# Side-chain replacements in a minibinder against a YchJ-like protein

The target is a YchJ-like middle NTF2-like domain-containing protein from Ignatzschineria, possibly represented here by a single domain. Its site combines strands, loops and part of a helix, with aromatic side chains lying among polar and acidic ones.

Target sequence: MTTTNGSGQWHKKGKKGKKGERNTLICPCQSGCEYHDCCEPLHLGKAPLNGEQLMRSRYSAFVMGLERYLLSSWHEETRPETLTLSPEQQWFYLSVIKSCAENDQGEQYVTFEARYRENHQVYKMCEQSRFIKDSSGLLKYIDGEFIA

Starting minibinder, 74 residues: QLQEISPEAAEELIQQLRERAFNGEAFEEVVQEIVRRGYLTEAEVRRVRKAAKSFWGMLVFINELAKLLRERAQ

Folding the sequences together gives this model.
């Protein structure tokens, strides 16, 4: 019974040789999946499949402070020149309310609510985000509309 | 000439910006007051305003303003 927890090749790590193991982070995007199986591939360069996936990867990037990813996933027409993220902004909630398939204009809309804490106050934001492919064919965040 | 701002005043203005992010008139009044008091220049504000049409753009804009105000407060 070589697959028992008490022996086997995997037990080499029990010899106190510490190998960095990634795989334990639940993805910040609230999908319920582990980060390395959810947003990490996109953060490492995998093209998004759709607007919802891209939106979740950008939320995770806001949580994790991945400024370069946020700038690169922003459509160049609307991309800010510089981007500052605050480590004091503690994101703790994301709910995807609606995800629309690509329309005849190539646009994908995703409506979501996100919440963060800063200085003992909670801020709630709702947006209908619009995603469209750039000239290289990659889906990018272009803009959004606040929802009251 | 730009005016010094205390850390306490900077944090109060930053909080006002965050609280008023979705009330465009009230938000803009705070931004204009920052410039009128000389804490930031119109050029500094204009440079960072580019994306302030959406939630993410407004968040980024406010964070950039906060960074500038805190730097001015030393």
């Amino acid at each position: 019974m070589t697959t028992t927890n008490g022996s086997g090749q995997w037990h080499k790590k029990g010899k106190k040789g510490k190998k960095g193991e990634r795989n334990t982070l639940i993805c910040p995007c609230q999908s319920g999946c582990e980060y390395h199986d959810c947003c990490e591939p996109l953060h490492l360069g995998k093209a998004p499949l759709n607007g919802e996936q891209l939106m979740r990867s950008r939320y995770s990037a806001f949580v994790m402070g991945l400024e370069r990813y946020l700038l690169s996933s922003w459509h160049e027409e609307t991309r800010p020149e510089t981007l500052t993220l605050s480590p004091e902004q503690q994101w703790f909630y994301l709910s995807v309310i609606k995800s629309c398939a690509e329309n005849d204009q190539g646009e994908q809309y995703v409506t979501f609510e996100a919440r963060y804490r800063e200085n003992h106050q909670v801020y709630k934001m709702c947006e209908q985000s619009r995603f469209i492919k750039d000239s290289s064919g990659l889906l990018k965040y272009i803009d959004g509309e606040f929802i009251a | 000439q730009l005016q010094e701002i205390s850390p306490e005043a900077a944090e109060e203005l930053i909080q006002q910006l965050r609280e008023r992010a979705f009330n465009g008139e009230a938000f803009e009044e705070v931004v204009q007051e920052i410039v009128r008091r000389g804490y930031l220049t119109e050029a500094e504000v204009r440079r960072v305003r580019k994306a302030a049409k959406s939630f993410w753009g407004m968040l980024v804009f406010i964070n950039e303003l906060a960074k500038l105000l805190r730097e001015r407060a030393q």

All structures and binding effects described here are computed, and however reasonable they appear, none has been measured.

The binder engages mainly through helix 4, where Phe55, Trp56, Met58, Leu59 and Val60 meet the target's aromatic residues, while Asn63 and Glu64 hydrogen-bond to the loop around target Thr84. Each step is compared with the baseline, the best design up to that point.

## S54I/L59F

S54I/L59F underperforms in silico. In the baseline, binder Ser54, in the loop before helix 4, hydrogen-bonds to target Tyr141 and lies against Gly144, while binder Leu59 meets target Phe62, Trp91 and Tyr116. Either larger side chain could crowd the site, but the variant cannot be placed reliably.

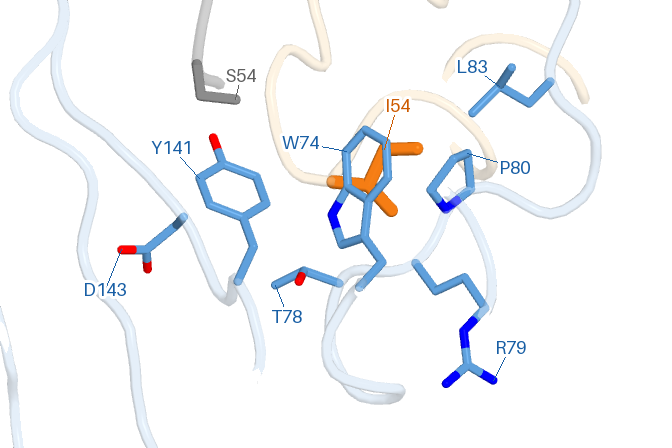
S54I is overlaid on the earlier pose near target Tyr141 and Asp143, with the old side chain gray, the new one orange and target residues blue. These views use one predicted model apiece and draw its polar contacts as dashes; the description keeps to bonds found in a majority of the models.

## S54M/E64S

Predicted binding is reduced by S54M/E64S. Methionine lacks the serine hydroxyl, and serine may be too short to reproduce the hydrogen bonds from binder Glu64 to target Thr82, Leu83 and Thr84. With no dependable pose, both explanations remain tentative.

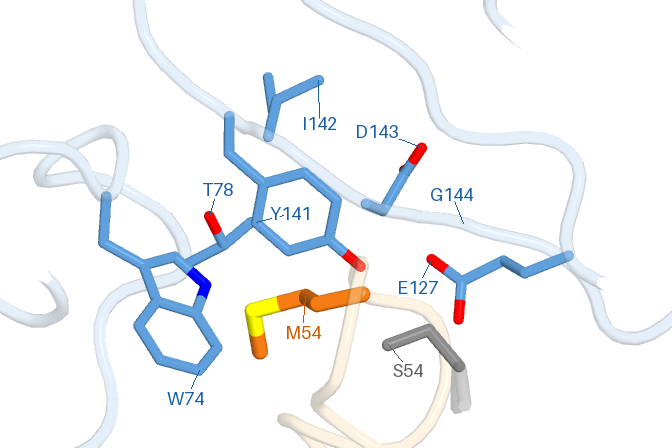
S54M is shown near target Glu127, Tyr141 and Gly144.

## S54R/W56Y

S54R/W56Y is computed to be unfavorable. Binder Trp56 originally sits among target Tyr59, Phe62, Trp91, Phe112 and Tyr141. Tyrosine might fit there poorly, or arginine might overfill position 54; the new arrangement is too uncertain to tell.

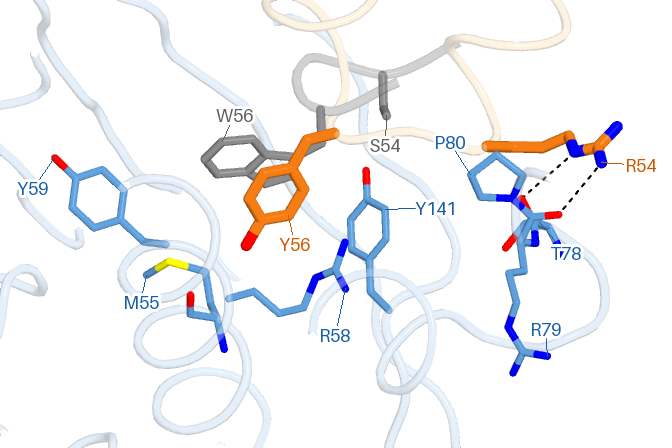
S54R/W56Y appears with target Arg58, Tyr59 and Tyr141.

## S54Y

The S54Y variant is predicted to bind more weakly and has no well-defined placement. A change at position 54 is therefore enough to cause a decline, probably because a ring cannot fit where serine approaches target Tyr141 and Gly144.

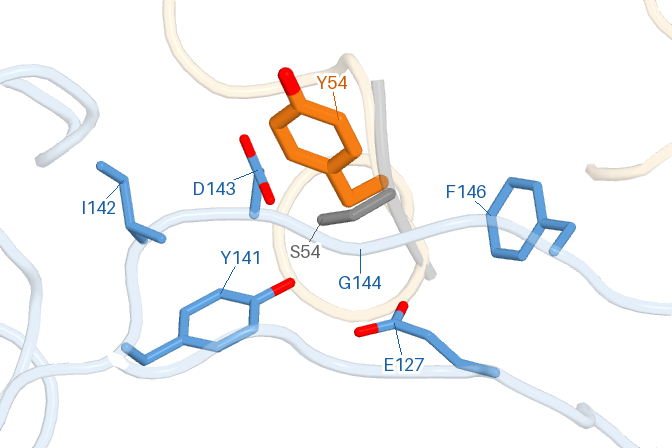
S54Y is drawn beside target Tyr141, Gly144 and Phe146.

## K50A/S54T

K50A/S54T also underperforms in silico. Alanine removes the helix 3 lysine that hydrogen-bonds to the backbone of target Arg79. Threonine keeps a hydroxyl but adds a branch near the binder backbone. Either could matter, and the complex is unresolved.

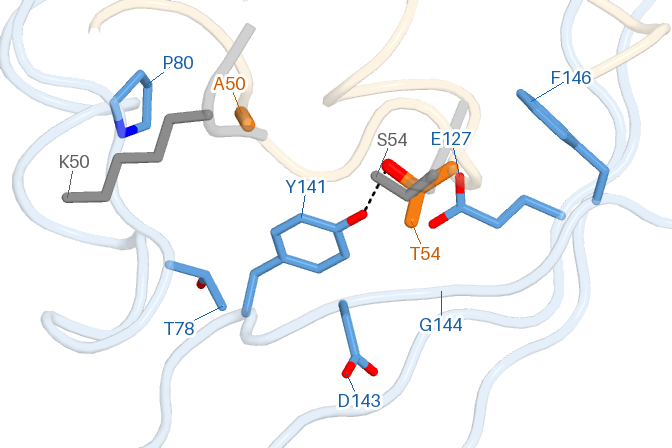
K50A/S54T is shown with target Thr78, Pro80 and Tyr141.

## F22I

Predicted binding is essentially unchanged by F22I. The binder's loop residue Phe22 rests on target Met125 and Phe146, whereas isoleucine reaches only Met125. The contact between the rings thus seems dispensable.

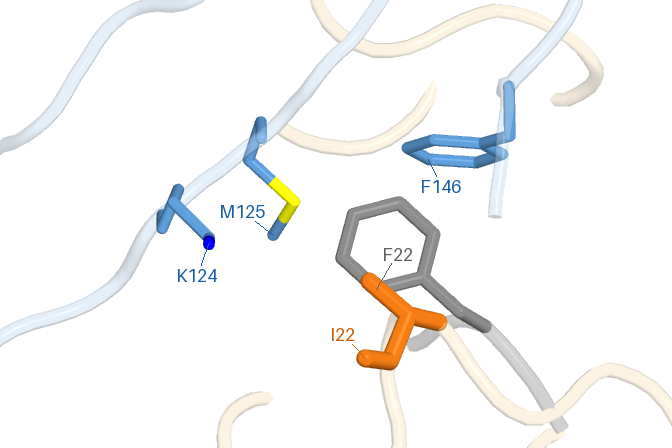
F22I appears beside target Lys124, Met125 and Phe146.

## F22N

F22N is computed to be roughly neutral. Asparagine trades the contacts with target Met125 and Phe146 for Tyr123 and Lys124, hydrogen-bonding to the latter's backbone. Elsewhere, binder Glu64 loses some contact with target Thr82 and Leu83, so gains and losses may cancel.

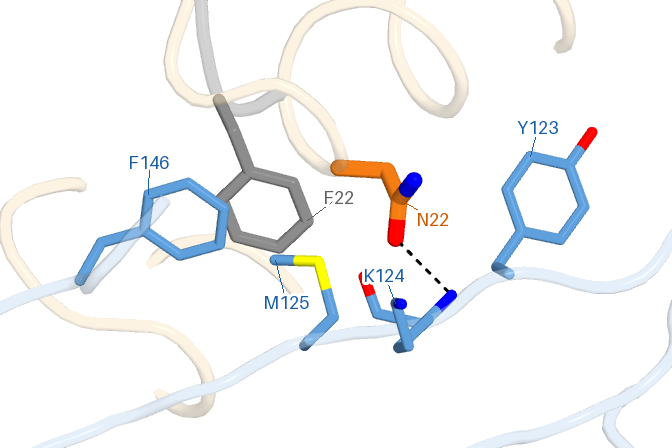
F22N is shown near target Tyr123 and Lys124, with the old binder overlaid on the new pose.

## R47N

R47N performs about as well as the baseline in silico. Binder Arg47, on helix 3, only grazes target Glu81 and Thr82, and asparagine makes no lasting contact, which suggests a peripheral position.

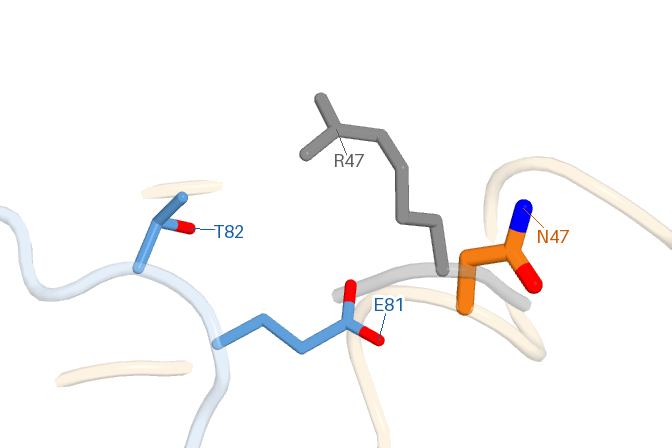
R47N is drawn with target Glu81 and Thr82.

## R18V/L59Q

R18V/L59Q reduces predicted binding. Valine cannot form the salt bridge from Arg18, on binder helix 1, to target Glu118, and glutamine brings a polar amide to the aromatic surroundings of binder Leu59. Both are plausible costs, although no trustworthy pose is available to examine.

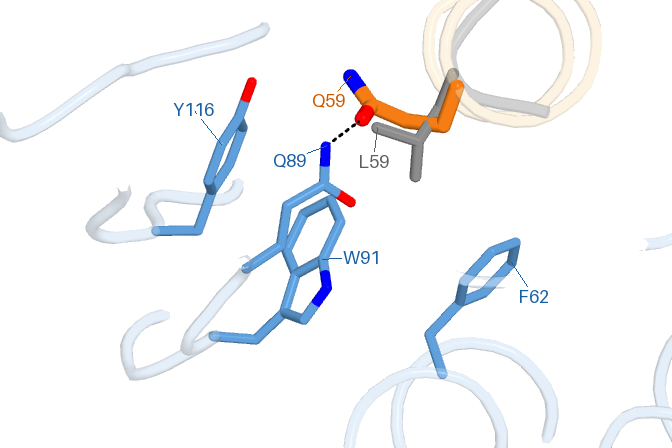
L59Q appears among target Phe62, Trp91 and Tyr116.

## F22L/S54E

F22L/S54E is computed to be unfavorable, leaving the starting design as the baseline. The variant's placement is uncertain. Since binder position 22 tolerates other replacements, suspicion falls on Glu54, which would add bulk and negative charge near target Glu127 and Asp143.

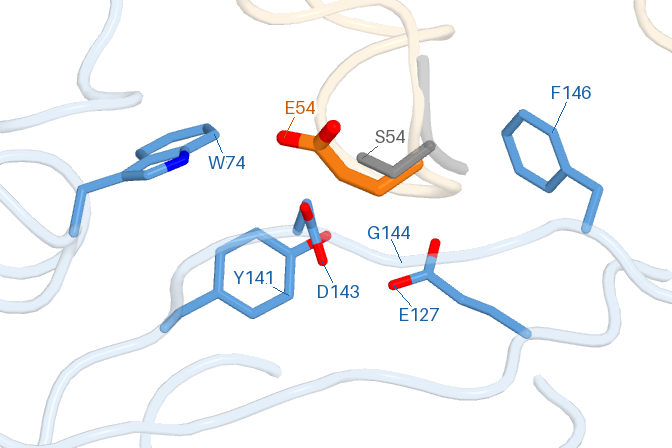
S54E is shown near target Glu127, Tyr141 and Asp143.

## I62K

The I62K variant is predicted to bind far more tightly and becomes the baseline. Ile62, on binder helix 4, has no persistent partner, whereas lysine forms a salt bridge with target Glu118. Its length and charge appear to recruit an acidic group that isoleucine cannot use. Binder Gln15 also gains a hydrogen bond to target Asn119, and binder Lys50 settles against target Pro80.

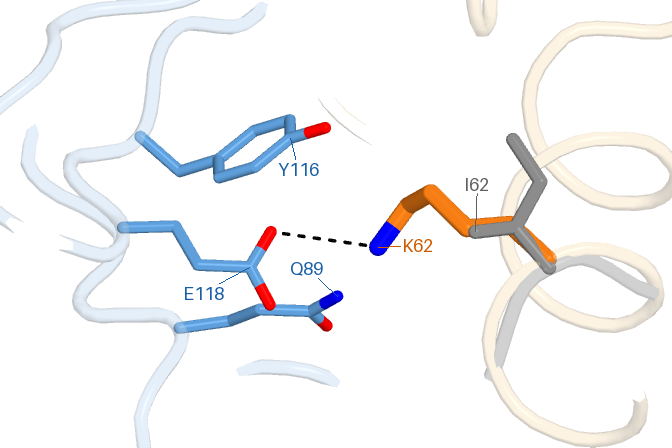
I62K is drawn with target Gln89, Tyr116 and Glu118.

## K53Y

K53Y leaves predicted binding about the same and is not retained. At this binder loop position, both side chains merely brush target Gly144, Glu145 and Phe146, so the ring apparently finds little to engage.

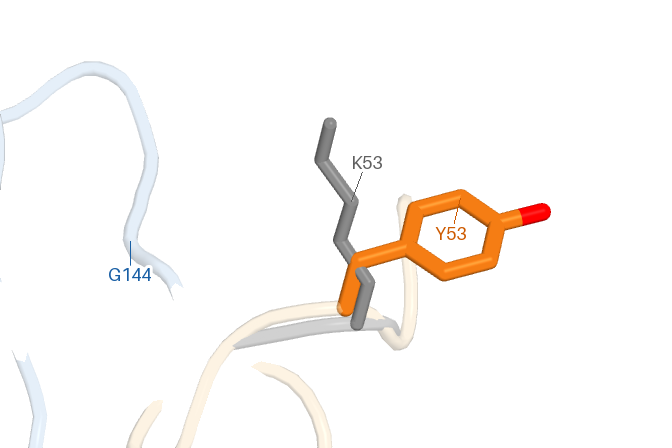
K53Y appears beside target Gly144.

## F55P

F55P outperforms the baseline by a wide margin in silico and is carried forward. Proline keeps the packing against target Met125, Glu127 and Phe146 and adds Glu145, but gives up Trp91, Phe112, Ala114, Tyr116 and a backbone hydrogen bond to Glu127. Binder Lys50 shifts from target Pro80 to Thr78 and Arg79, and binder Leu59 leaves target Phe62.

These contacts alone do not explain the gain. Proline often suits the first turn of a helix, and it may hold the start of helix 4 in a useful conformation.

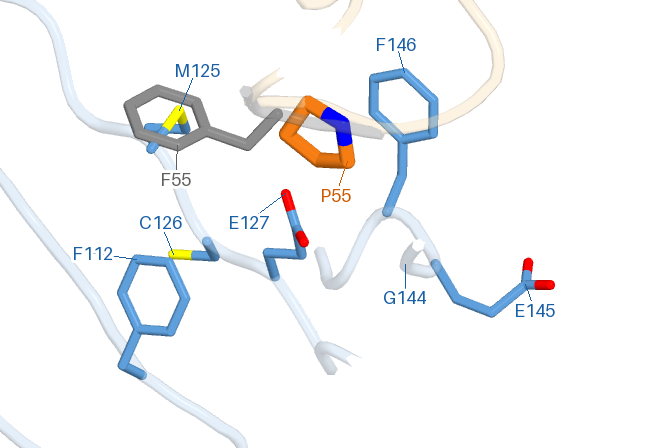
F55P is shown with target Met125, Glu127, Glu145 and Phe146.

## Q15L/A51F

Predicted binding is sharply reduced by Q15L/A51F, and the pair is discarded. On binder helix 1, leucine still touches target Asn119 but loses glutamine's hydrogen bonds to Asn119 and Tyr123. On helix 3, Ala51 fits against target Trp74 and Pro80, whereas phenylalanine retains only Pro80. Binder Arg18 and Lys50 also lose contacts. Missing hydrogen bonds, crowding by the ring, or both may be responsible.

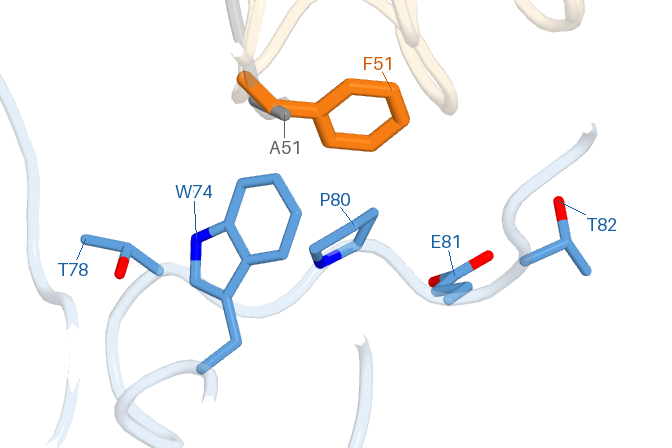
A51F appears near target Trp74, Thr78 and Pro80.

## Q15E/S54G

Q15E/S54G is computed to be about neutral and is not adopted. Glutamate keeps the hydrogen bond to target Asn119 but not to Tyr123, and glycine exchanges the bond to target Tyr141 for a backbone bond with Gly144. Binder Lys53 gains a salt bridge to target Asp143 while approaching the like-charged Arg130. These exchanges may offset one another.

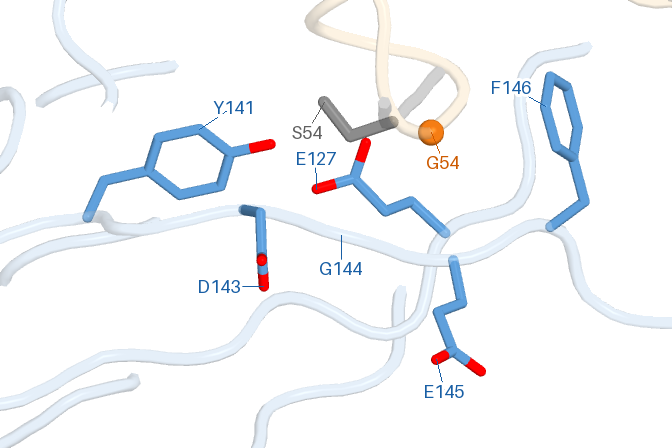
S54G is drawn beside target Tyr141, Asp143 and Gly144.

## S54N

With S54N, predicted binding is little changed, and serine stays. Asparagine preserves both the hydrogen bond to target Tyr141 and the contact with Gly144, suggesting that this baseline accommodates another compact polar residue here.

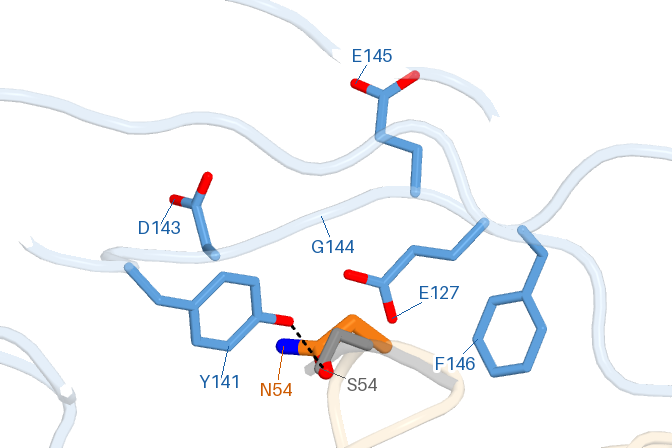
S54N is shown with target Glu127, Tyr141 and Gly144.

## G24P/W56T

G24P/W56T outperforms the baseline in silico and is retained. On binder helix 2, proline reaches target Phe146, where glycine has no stable contact. Threonine gives up tryptophan's packing against target Tyr59, Trp91, Phe112 and Met125, keeps Phe62 and Tyr141, and adds Trp74. It also supplements the backbone hydrogen bond to target Glu127 with one from its hydroxyl, and binder Leu59 regains target Phe62. The new packing and polar bond could both help, but neither replacement is tested alone.

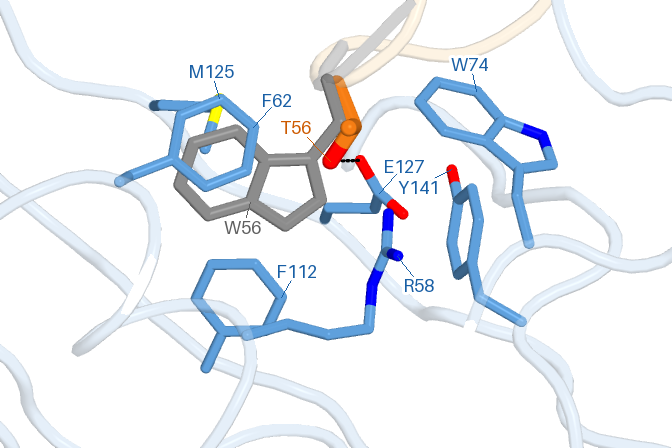
W56T appears among target Phe62, Trp74, Glu127 and Tyr141.

## The resulting design

The best design overall carries G24P/F55P/W56T/I62K. It is predicted to bind far more tightly than the start, with a confidently modelled interface.

Final sequence: QLQEISPEAAEELIQQLRERAFNPEAFEEVVQEIVRRGYLTEAEVRRVRKAAKSPTGMLVFKNELAKLLRERAQ

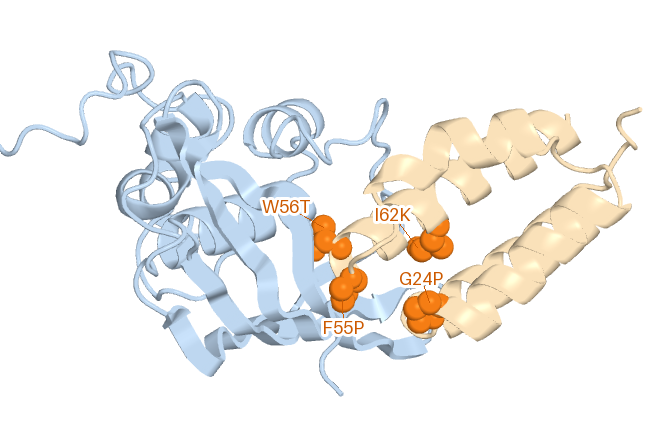
The final complex shows the target in pale blue, the binder in pale orange and the G24P/F55P/W56T/I62K side chains as orange spheres.

## What the target asks of a binder

The predictions favor an interface centered on binder helix 4, with the clearest evidence for proline at 55 and for lysine at 62, opposite target Glu118. Nonpolar Met58, Leu59 and Val60 cover the target's aromatic surface, Asn63 and Glu64 hydrogen-bond to its Thr84 loop, and binder Arg18 and Arg70 pair with its glutamates, although none of these is tested individually. Pro24 and Thr56 are favored as a pair, so this aromatic site does not appear to need rings at binder positions 55 and 56.

Binder position 54 seems to suit serine, with asparagine or glycine tolerated in a later baseline. Tyrosine there is computed to be unfavorable, as is every pair that includes a long or beta-branched residue at that position. The predictions also support keeping a hydrogen-bonding residue at 15 together with a small one at 51, and avoiding the combined loss of charge at 18 and nonpolar character at 59. Positions 22, 47 and 53 accept the replacements tried, with little predicted gain or loss.